Side-chain replacements in a nanobody against a Photorhabdus protein

The target is the Fels-1 Propage domain-containing protein from Photorhabdus.

Target sequence: MKTKLIIASLFLLSFPTLATTKAANIFFPVKGVICDKKGKYCADQQGVSVKLTEKHLGKKAAEHLKNEIGDGKDIDFSSFTLSNGVHCENKERKCYKDRYFPRTEVNKEFTQKMYE

Starting nanobody, numbered sequentially rather than by an antibody scheme: EVQLVESGGGLVQAGESLRLSCAASGSNTKLYIEGWYRQPPGKQREGVAAIDDGGSITYAESVKGRFAISKANAKNTVYLQMNSLRPEDTAVYYCKVETAFLTYWGQGTQVTVSS

Backbone model:
């Protein structure tokens, strides 16, 4: 068996570089507060917040969020989906893998950082 | 700003059918009409049926085989065909829509199924 032609290590090196796309758009400036640079909003246990968005993402993000909210009609501020697909429900004090029902998979890291 | 128009509710007899519709418009961002939730009298809101942009469908076990969700691609509209209705299907039915970050609920349409 000739080991000199095993290219498996080269394929592994290639894949990590493709997998390093930046997913760091989501951060927790303090415990219980989550911000999403791609989504241009921040939220806490009180919900999506213009004030927190201005504080952590700046005035342009806050004005963008204010314009999207408008008069706030029909909006549930306590339920939100992050740009990585993670979905948080303040009333349940949990973040999930996605926004769909039935709830199947808790995202433990986000749940801990938001609610624990 | 997102606008939702729900329709199709009403009062029917057990065994009959209704078709609900939800149309969403008015946002600069892509809209995801997730599907339908309902709130029975004195109970919490529960999921009924969902369909994503790729056509993947989920049903609550209690409605599987009786209800069918579909969408009209060109109209940004989602339908719920409700067949073989039962008194326990009595609820306010809500359309759920999301942008990338905000969750919207329709105002709700009453479905009442008498025995």
């Amino acid at each position: 068996m000739k080991t000199k032609l095993i290219i498996a290590s080269l394929f592994l090196l290639s894949f990590p570089t493709l997998a390093t796309t930046k997913a760091a758009n989501i951060f927790f400036p303090v415990k219980g507060v989550i911000c999403d640079k791609k989504g241009k909003y921040c939220a806490d246990q009180q919900g999506v917040s213009v004030k927190l968005t201005e504080k952590h993402l700046g005035k342009k993000a806050a004005e963008h969020l204010k314009n999207e909210i408008g008069d706030g009609k029909d909006i549930d501020f306590s339920s939100f989906t992050l740009s990585n697909g993670v979905h948080c429900e303040n009333k349940e004090r949990k973040c999930y893998k996605d926004r769909y029902f039935p709830r199947t998979e808790v995202n433990k890291e986000f749940t801990q950082k938001m609610y624990e | 700003e997102v606008q939702l128009v729900e329709s199709g509710g009403g009062l029917v007899q057990a065994g009959e059918s209704l078709r609900l519709s939800c149309a969403a418009s008015g946002s600069n961002t892509k809209l995801y009409i997730e599907g339908w939730y309902r709130q029975p009298p004195g109970k919490q809101r529960e999921g009924v049926a969902a369909i994503d942009d790729g056509g993947s469908i989920t049903y609550a076990e209690s409605v599987k085989g009786r209800f069918a969700i579909s969408k009209a691609n060109a109209k940004n509209t989602v339908y719920l065909q409700m067949n073989s209705l039962r008194p326990e299907d009595t609820a306010v039915y809500y359309c759920k829509v999301e942008t990338a970050f905000l969750t919207y609920w329709g105002q709700g349409t009453q479905v009442t199924v008498s025995s």

All structures and outcomes here are computed predictions; none is measured.

(1) The first candidate carries Y32→N, replacing a CDR1 tyrosine that rests against target R99. This variant is likely to bind about as well as the starting design, which remains the current lead. The shorter asparagine only grazes R99, suggesting that the ring contributes little.

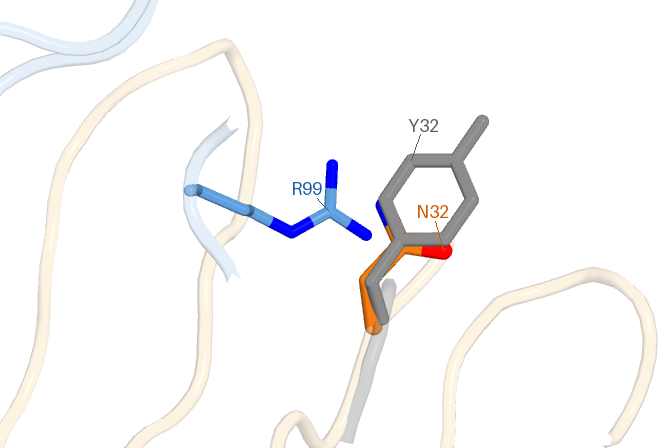
Binder Y32→N beside target R99, with the old side chain in gray, the new one in orange and target residues in blue. Throughout, dashed lines are the polar contacts of just the one model drawn; the text goes by what most predictions agree on, which may be fewer bonds.

(2) In E34→P + L102→P, the binder's glutamate originally touches target Y100, and its CDR3 leucine lies against target V48, E68 and I75. The prediction is that binding is sharply down, and the pair is discarded. No reliable placement of the binder emerges. Proline restricts the backbone and removes its amide hydrogen, so either replacement could distort the binding surface.

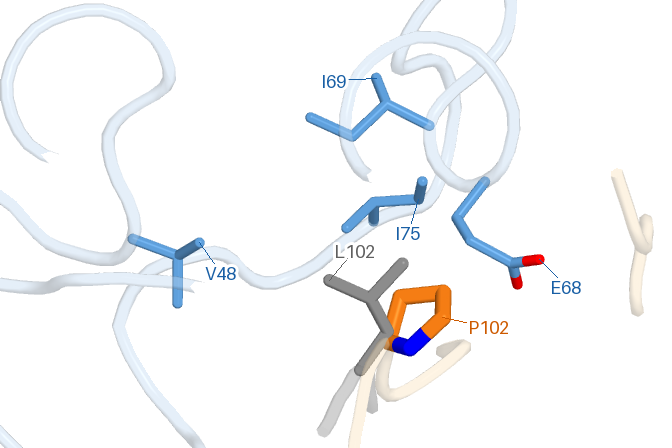
Binder L102→P with target V48, E68, I69 and I75.

(3) Y32→D returns to the tyrosine beside target R99. It likely makes the nanobody a far tighter binder, and this candidate becomes the current lead. The aspartate keeps the contact and adds a salt bridge, while binder I33 also reaches R99 and framework residues E1 and L4 engage target G70 and D74. Some contacts with target Y100 and T81 lapse. Since the similarly sized asparagine brings no gain, the negative charge is the probable cause.

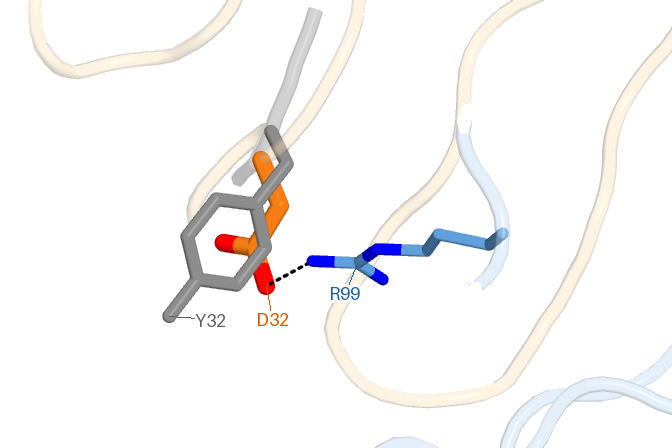
Binder Y32→D with target R99.

(4) T58→I + Y104→F alters a CDR2 threonine touching target F101 and a CDR3 tyrosine lying on target D74 and I75. According to the structural model, the pair greatly decreases binding, so it is not kept. The isoleucine extends to target P102, but the phenylalanine loses D74, and binder E1 and L4 release G70 and D74. The missing hydroxyl may matter, although the two effects cannot be separated.

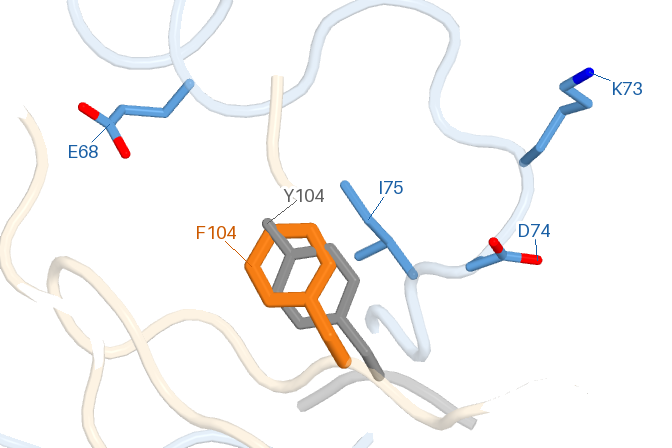
Binder Y104→F with target E68, K73, D74 and I75.

(5) D52→L + Y104→T changes the same tyrosine, together with a CDR2 aspartate that scarcely reaches target Y100. Given these replacements, the model would expect greatly diminished binding, and the current lead stands. The leucine settles against Y100, while the threonine retains target D74 but loses I75. A small side chain plausibly leaves that hydrophobic residue uncovered, though the leucine may share responsibility.

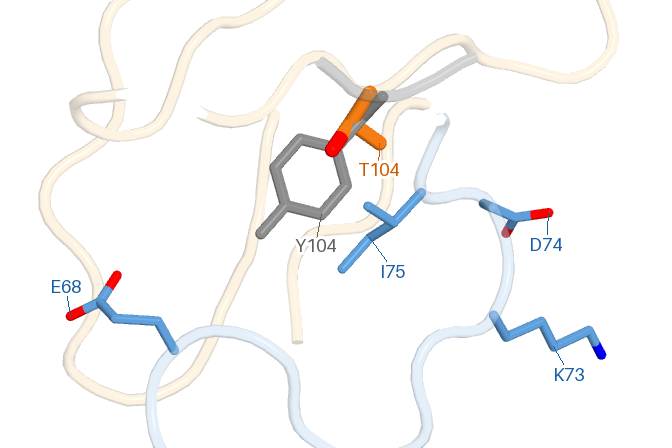
Binder Y104→T with target E68, K73, D74 and I75.

(6) T58→Y changes only the threonine that meets target F101. Following this replacement, the complex shows severely impaired predicted binding, and threonine stays. The tyrosine touches target F101 and P102, but binder A50 loses its contact with F101. The bulky ring may prevent CDR2 from seating closely.

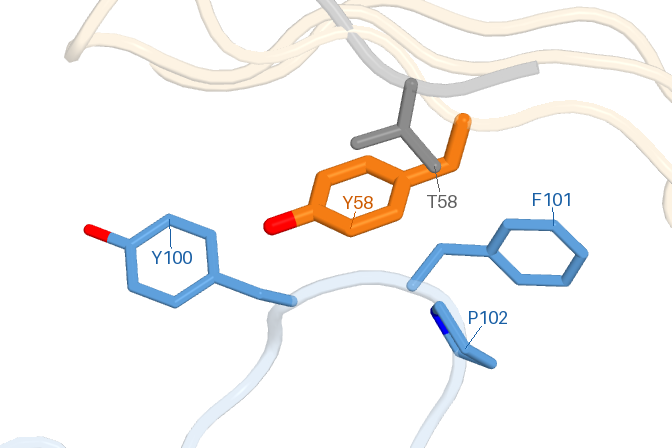
Binder T58→Y with target Y100, F101 and P102.

(7) F101→W enlarges the binder's own F101, a CDR3 residue that nestles against target Y41 and L65 and shares a backbone hydrogen bond with target T81. The variant is likely to bind far less avidly than the current lead and is dropped. Tryptophan keeps Y41 and the backbone bond but trades L65 for target G39, L82 and S83, while binder L102 loses target I75. The larger ring appears to shift the loop.

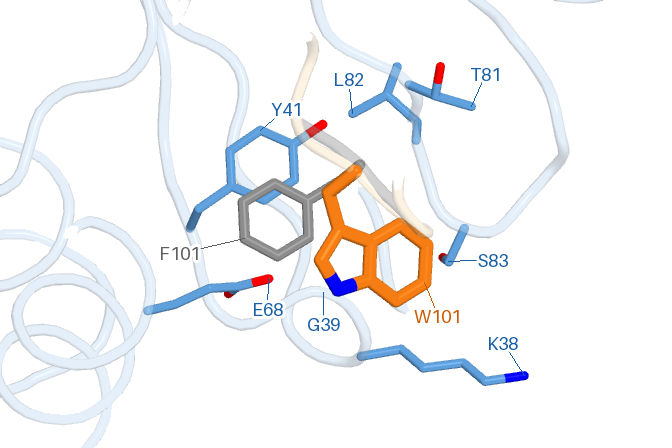
Binder F101→W with target G39, Y41, T81, L82 and S83.

(8) Y59→F removes the hydroxyl from a CDR2 residue that only brushes target F101. Here the call is that predicted binding is flat, so the current lead is retained. Phenylalanine is just as peripheral, which probably explains the tolerance.

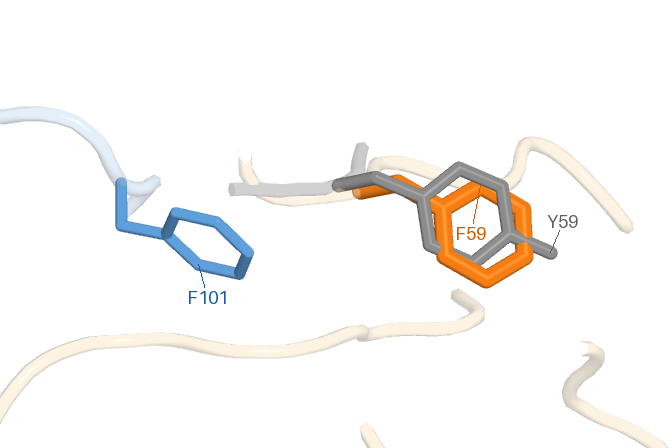
Binder Y59→F with target F101.

(9) T58→N + T103→V replaces two binder threonines. The first touches target F101; the second, in CDR3, lies against target D76 and S79, pairing with the D76 backbone and hydrogen bonding to S79. The combination likely makes the nanobody a tighter binder, and it becomes the current lead. Asparagine hydrogen bonds to the backbone of target F101 and reaches P102, while valine gives up the S79 bonds but preserves the other contacts. Binder D53 also gains a salt bridge to target R99 and a hydrogen bond to Y100. Better anchoring of CDR2 is a reasonable explanation, but neither replacement is tested alone.

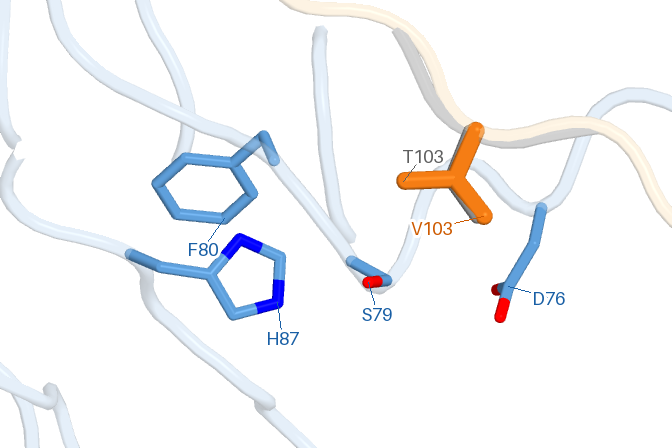
Binder T103→V with target D76, S79, F80 and H87.

(10) D32→Y + A100→E replaces the aspartate paired with target R99 and a CDR3 alanine whose backbone bonds to that arginine. According to the structural model, binding is essentially unaffected, and neither change is adopted. The tyrosine leans on R99 and the glutamate keeps the backbone bond, but the salt bridges from binder positions 32 and 53 disappear. Given the earlier gain from D32, the contacts do not explain this tolerance; the added charge nearby may compensate.

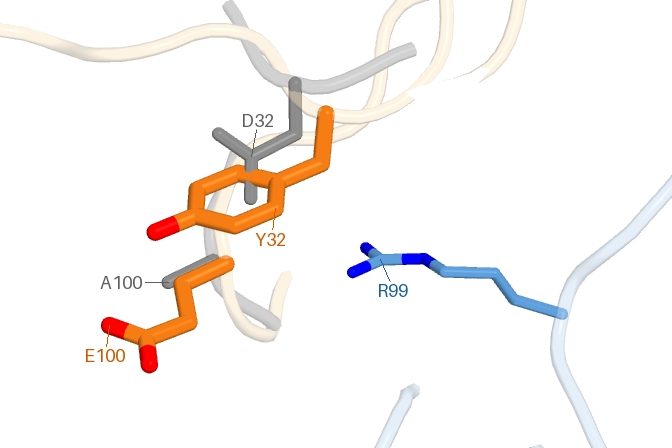
Binder D32→Y + A100→E with target R99.

(11) F101→H revisits the binder ring that contacts target Y41 and L65. Given this replacement, the model would expect roughly unaltered binding, and phenylalanine is kept. Histidine holds Y41 and the backbone bond to target T81, and exchanges L65 for a hydrogen bond to target E68. That bond, with a renewed contact between binder L102 and target V48, may offset the loss.

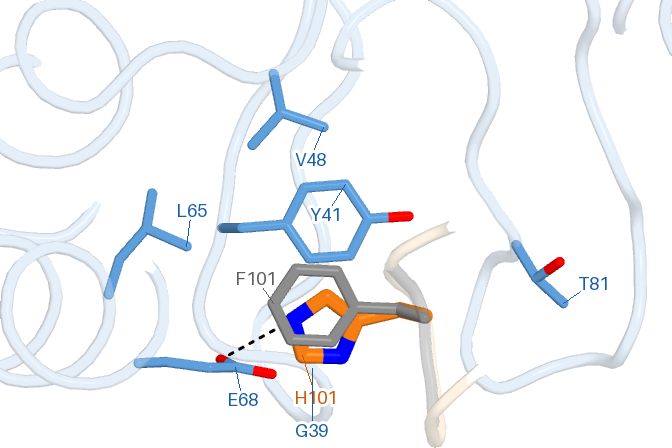
Binder F101→H with target Y41, V48, L65, E68 and T81.

(12) I33→Q + A100→E changes a CDR1 isoleucine lying across target R99 and Y100, plus the alanine whose backbone bonds to R99. Following these replacements, the modelled complex shows strongly impaired binding, and the candidate is set aside. Glutamine retains only Y100, and the glutamate loses the backbone bond. Because A100→E is tolerated in candidate 10, suspicion falls on glutamine, though this pair cannot establish that.

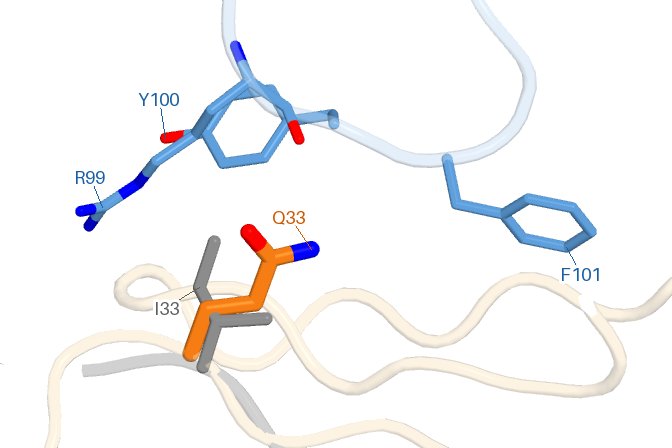
Binder I33→Q with target R99, Y100 and F101.

(13) I33→P + F101→Y alters the same isoleucine and the binder ring beside target Y41 and L65. This variant is likely to bind much less avidly than the current lead and is not carried forward. Proline makes no stable contact with the target. Tyrosine keeps both neighbours and adds target G39, but loses the backbone bond to T81. Either loop could be the source of the damage.

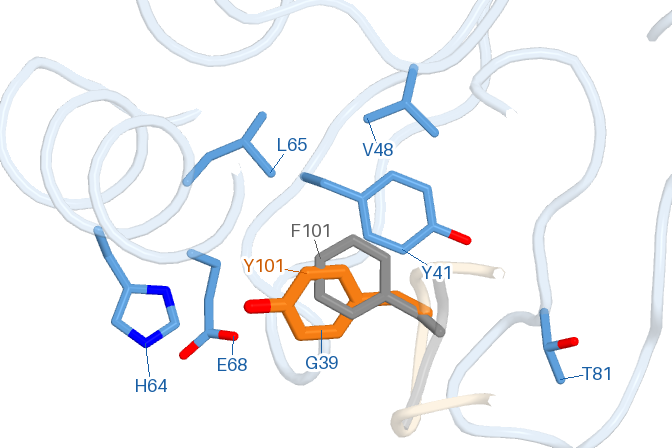
Binder F101→Y with target G39, Y41, L65 and T81.

(14) Y104→W enlarges the CDR3 ring resting on target D74 and I75. The computed call is that binding is down, so tyrosine remains. Tryptophan keeps both contacts and adds target I69, yet binder T99 and A100 lose their backbone bonds to target R99. Accommodating the ring seems to disturb the rest of CDR3.

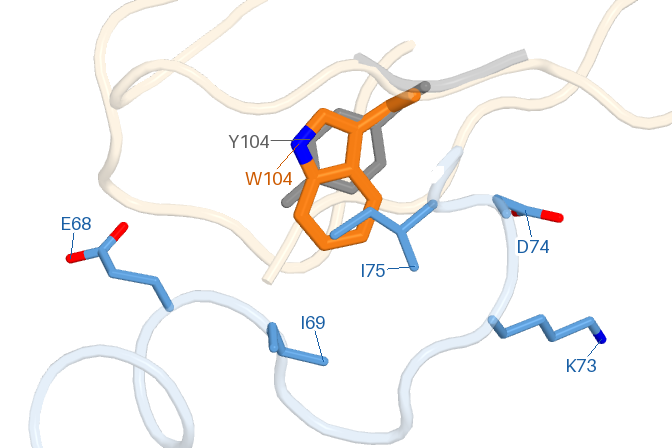
Binder Y104→W with target I69, D74 and I75.

(15) D32→E + D53→L replaces two binder aspartates that form salt bridges with target R99; D53, in CDR2, also bonds to target Y100. The pair likely makes the nanobody neither tighter nor looser, leaving the current lead in place. Glutamate preserves its salt bridge, whereas leucine hardly reaches either residue. The D53 contacts thus appear dispensable, at least with glutamate at position 32.

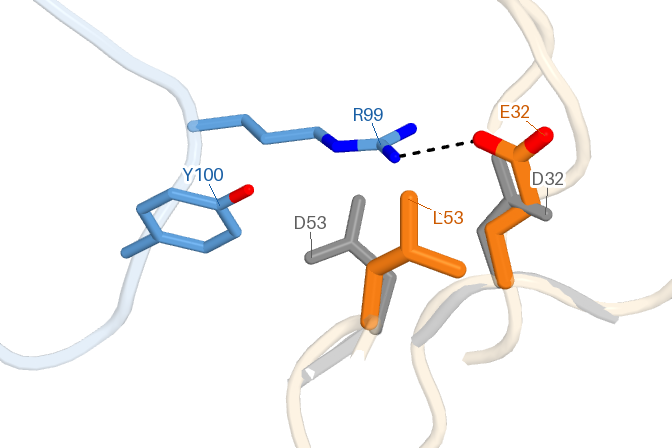
Binder D32→E + D53→L with target R99 and Y100.

(16) I33→Q now replaces, on its own, the isoleucine against target R99 and Y100. According to the structural model, it greatly decreases binding, and isoleucine is retained. Glutamine only skims the target, binder D32 and T99 lose their bonds to R99, and binder F101 loses its backbone bond to target T81. The hydrophobic isoleucine probably holds the surrounding polar contacts in register, and its loss could suffice to explain candidate 12.

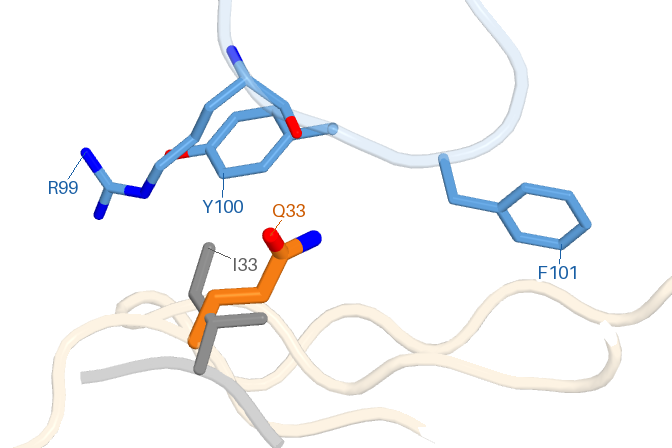
Binder I33→Q with target R99, Y100 and F101.

(17) D32→Y + N58→Y replaces the aspartate paired with target R99 and the asparagine that touches target P102 and bonds to the backbone of target F101. Given this pair, the model would expect diminished binding, and the current lead is unchanged. Binder Y32 rests on R99 without a salt bridge, D53 loses its own, and Y58 keeps only P102. Both replacements may contribute, consistent with candidates 3 and 6.

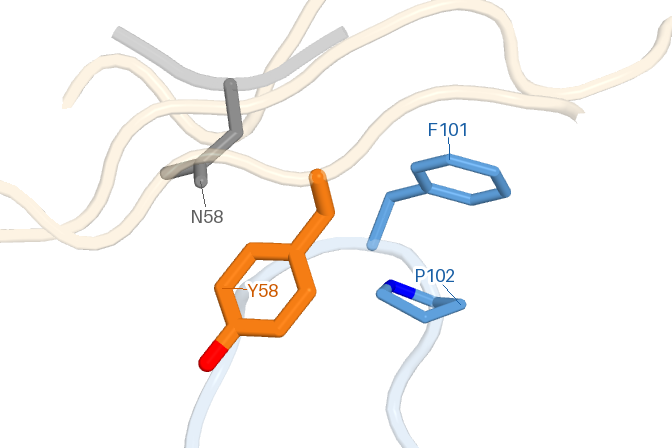
Binder N58→Y with target F101 and P102.

The best design overall is candidate 9, which carries Y32→D + T58→N + T103→V. Its interface is modelled with confidence, and it is predicted to bind far better than the starting nanobody.

Final sequence: EVQLVESGGGLVQAGESLRLSCAASGSNTKLDIEGWYRQPPGKQREGVAAIDDGGSINYAESVKGRFAISKANAKNTVYLQMNSLRPEDTAVYYCKVETAFLVYWGQGTQVTVSS

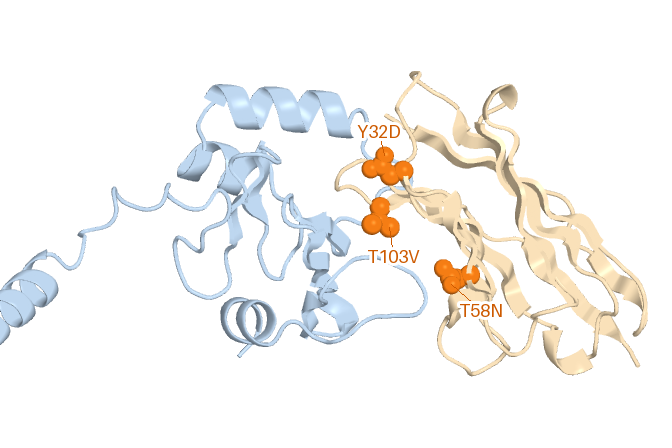
The whole final complex, with the target in pale blue, the binder in pale orange and side chains that differ from the start as orange spheres.

The predictions favor a binder that meets target R99 and Y100 with both negative charge and hydrophobic support. Aspartate at binder position 32 gives the clearest gain, although glutamate or tyrosine there is tolerated alongside certain other replacements. Position 33 is best left as isoleucine. Beside target F101 and P102, the favored design has a small hydrogen-bonding asparagine at position 58, whose benefit is seen only together with valine at 103, against target D76 and S79.

In CDR3, the predictions favor preserving the backbone bonds to target T81, D76 and R99, with phenylalanine or histidine at binder position 101, leucine retained at 102 and tyrosine at 104. They argue against glutamine at 33, tyrosine at 58 and tryptophan at 101 or 104, and, from paired replacements only, against prolines at 33, 34 or 102. On this target, a larger ring that touches more residues can still lower predicted binding, apparently by displacing its neighbours.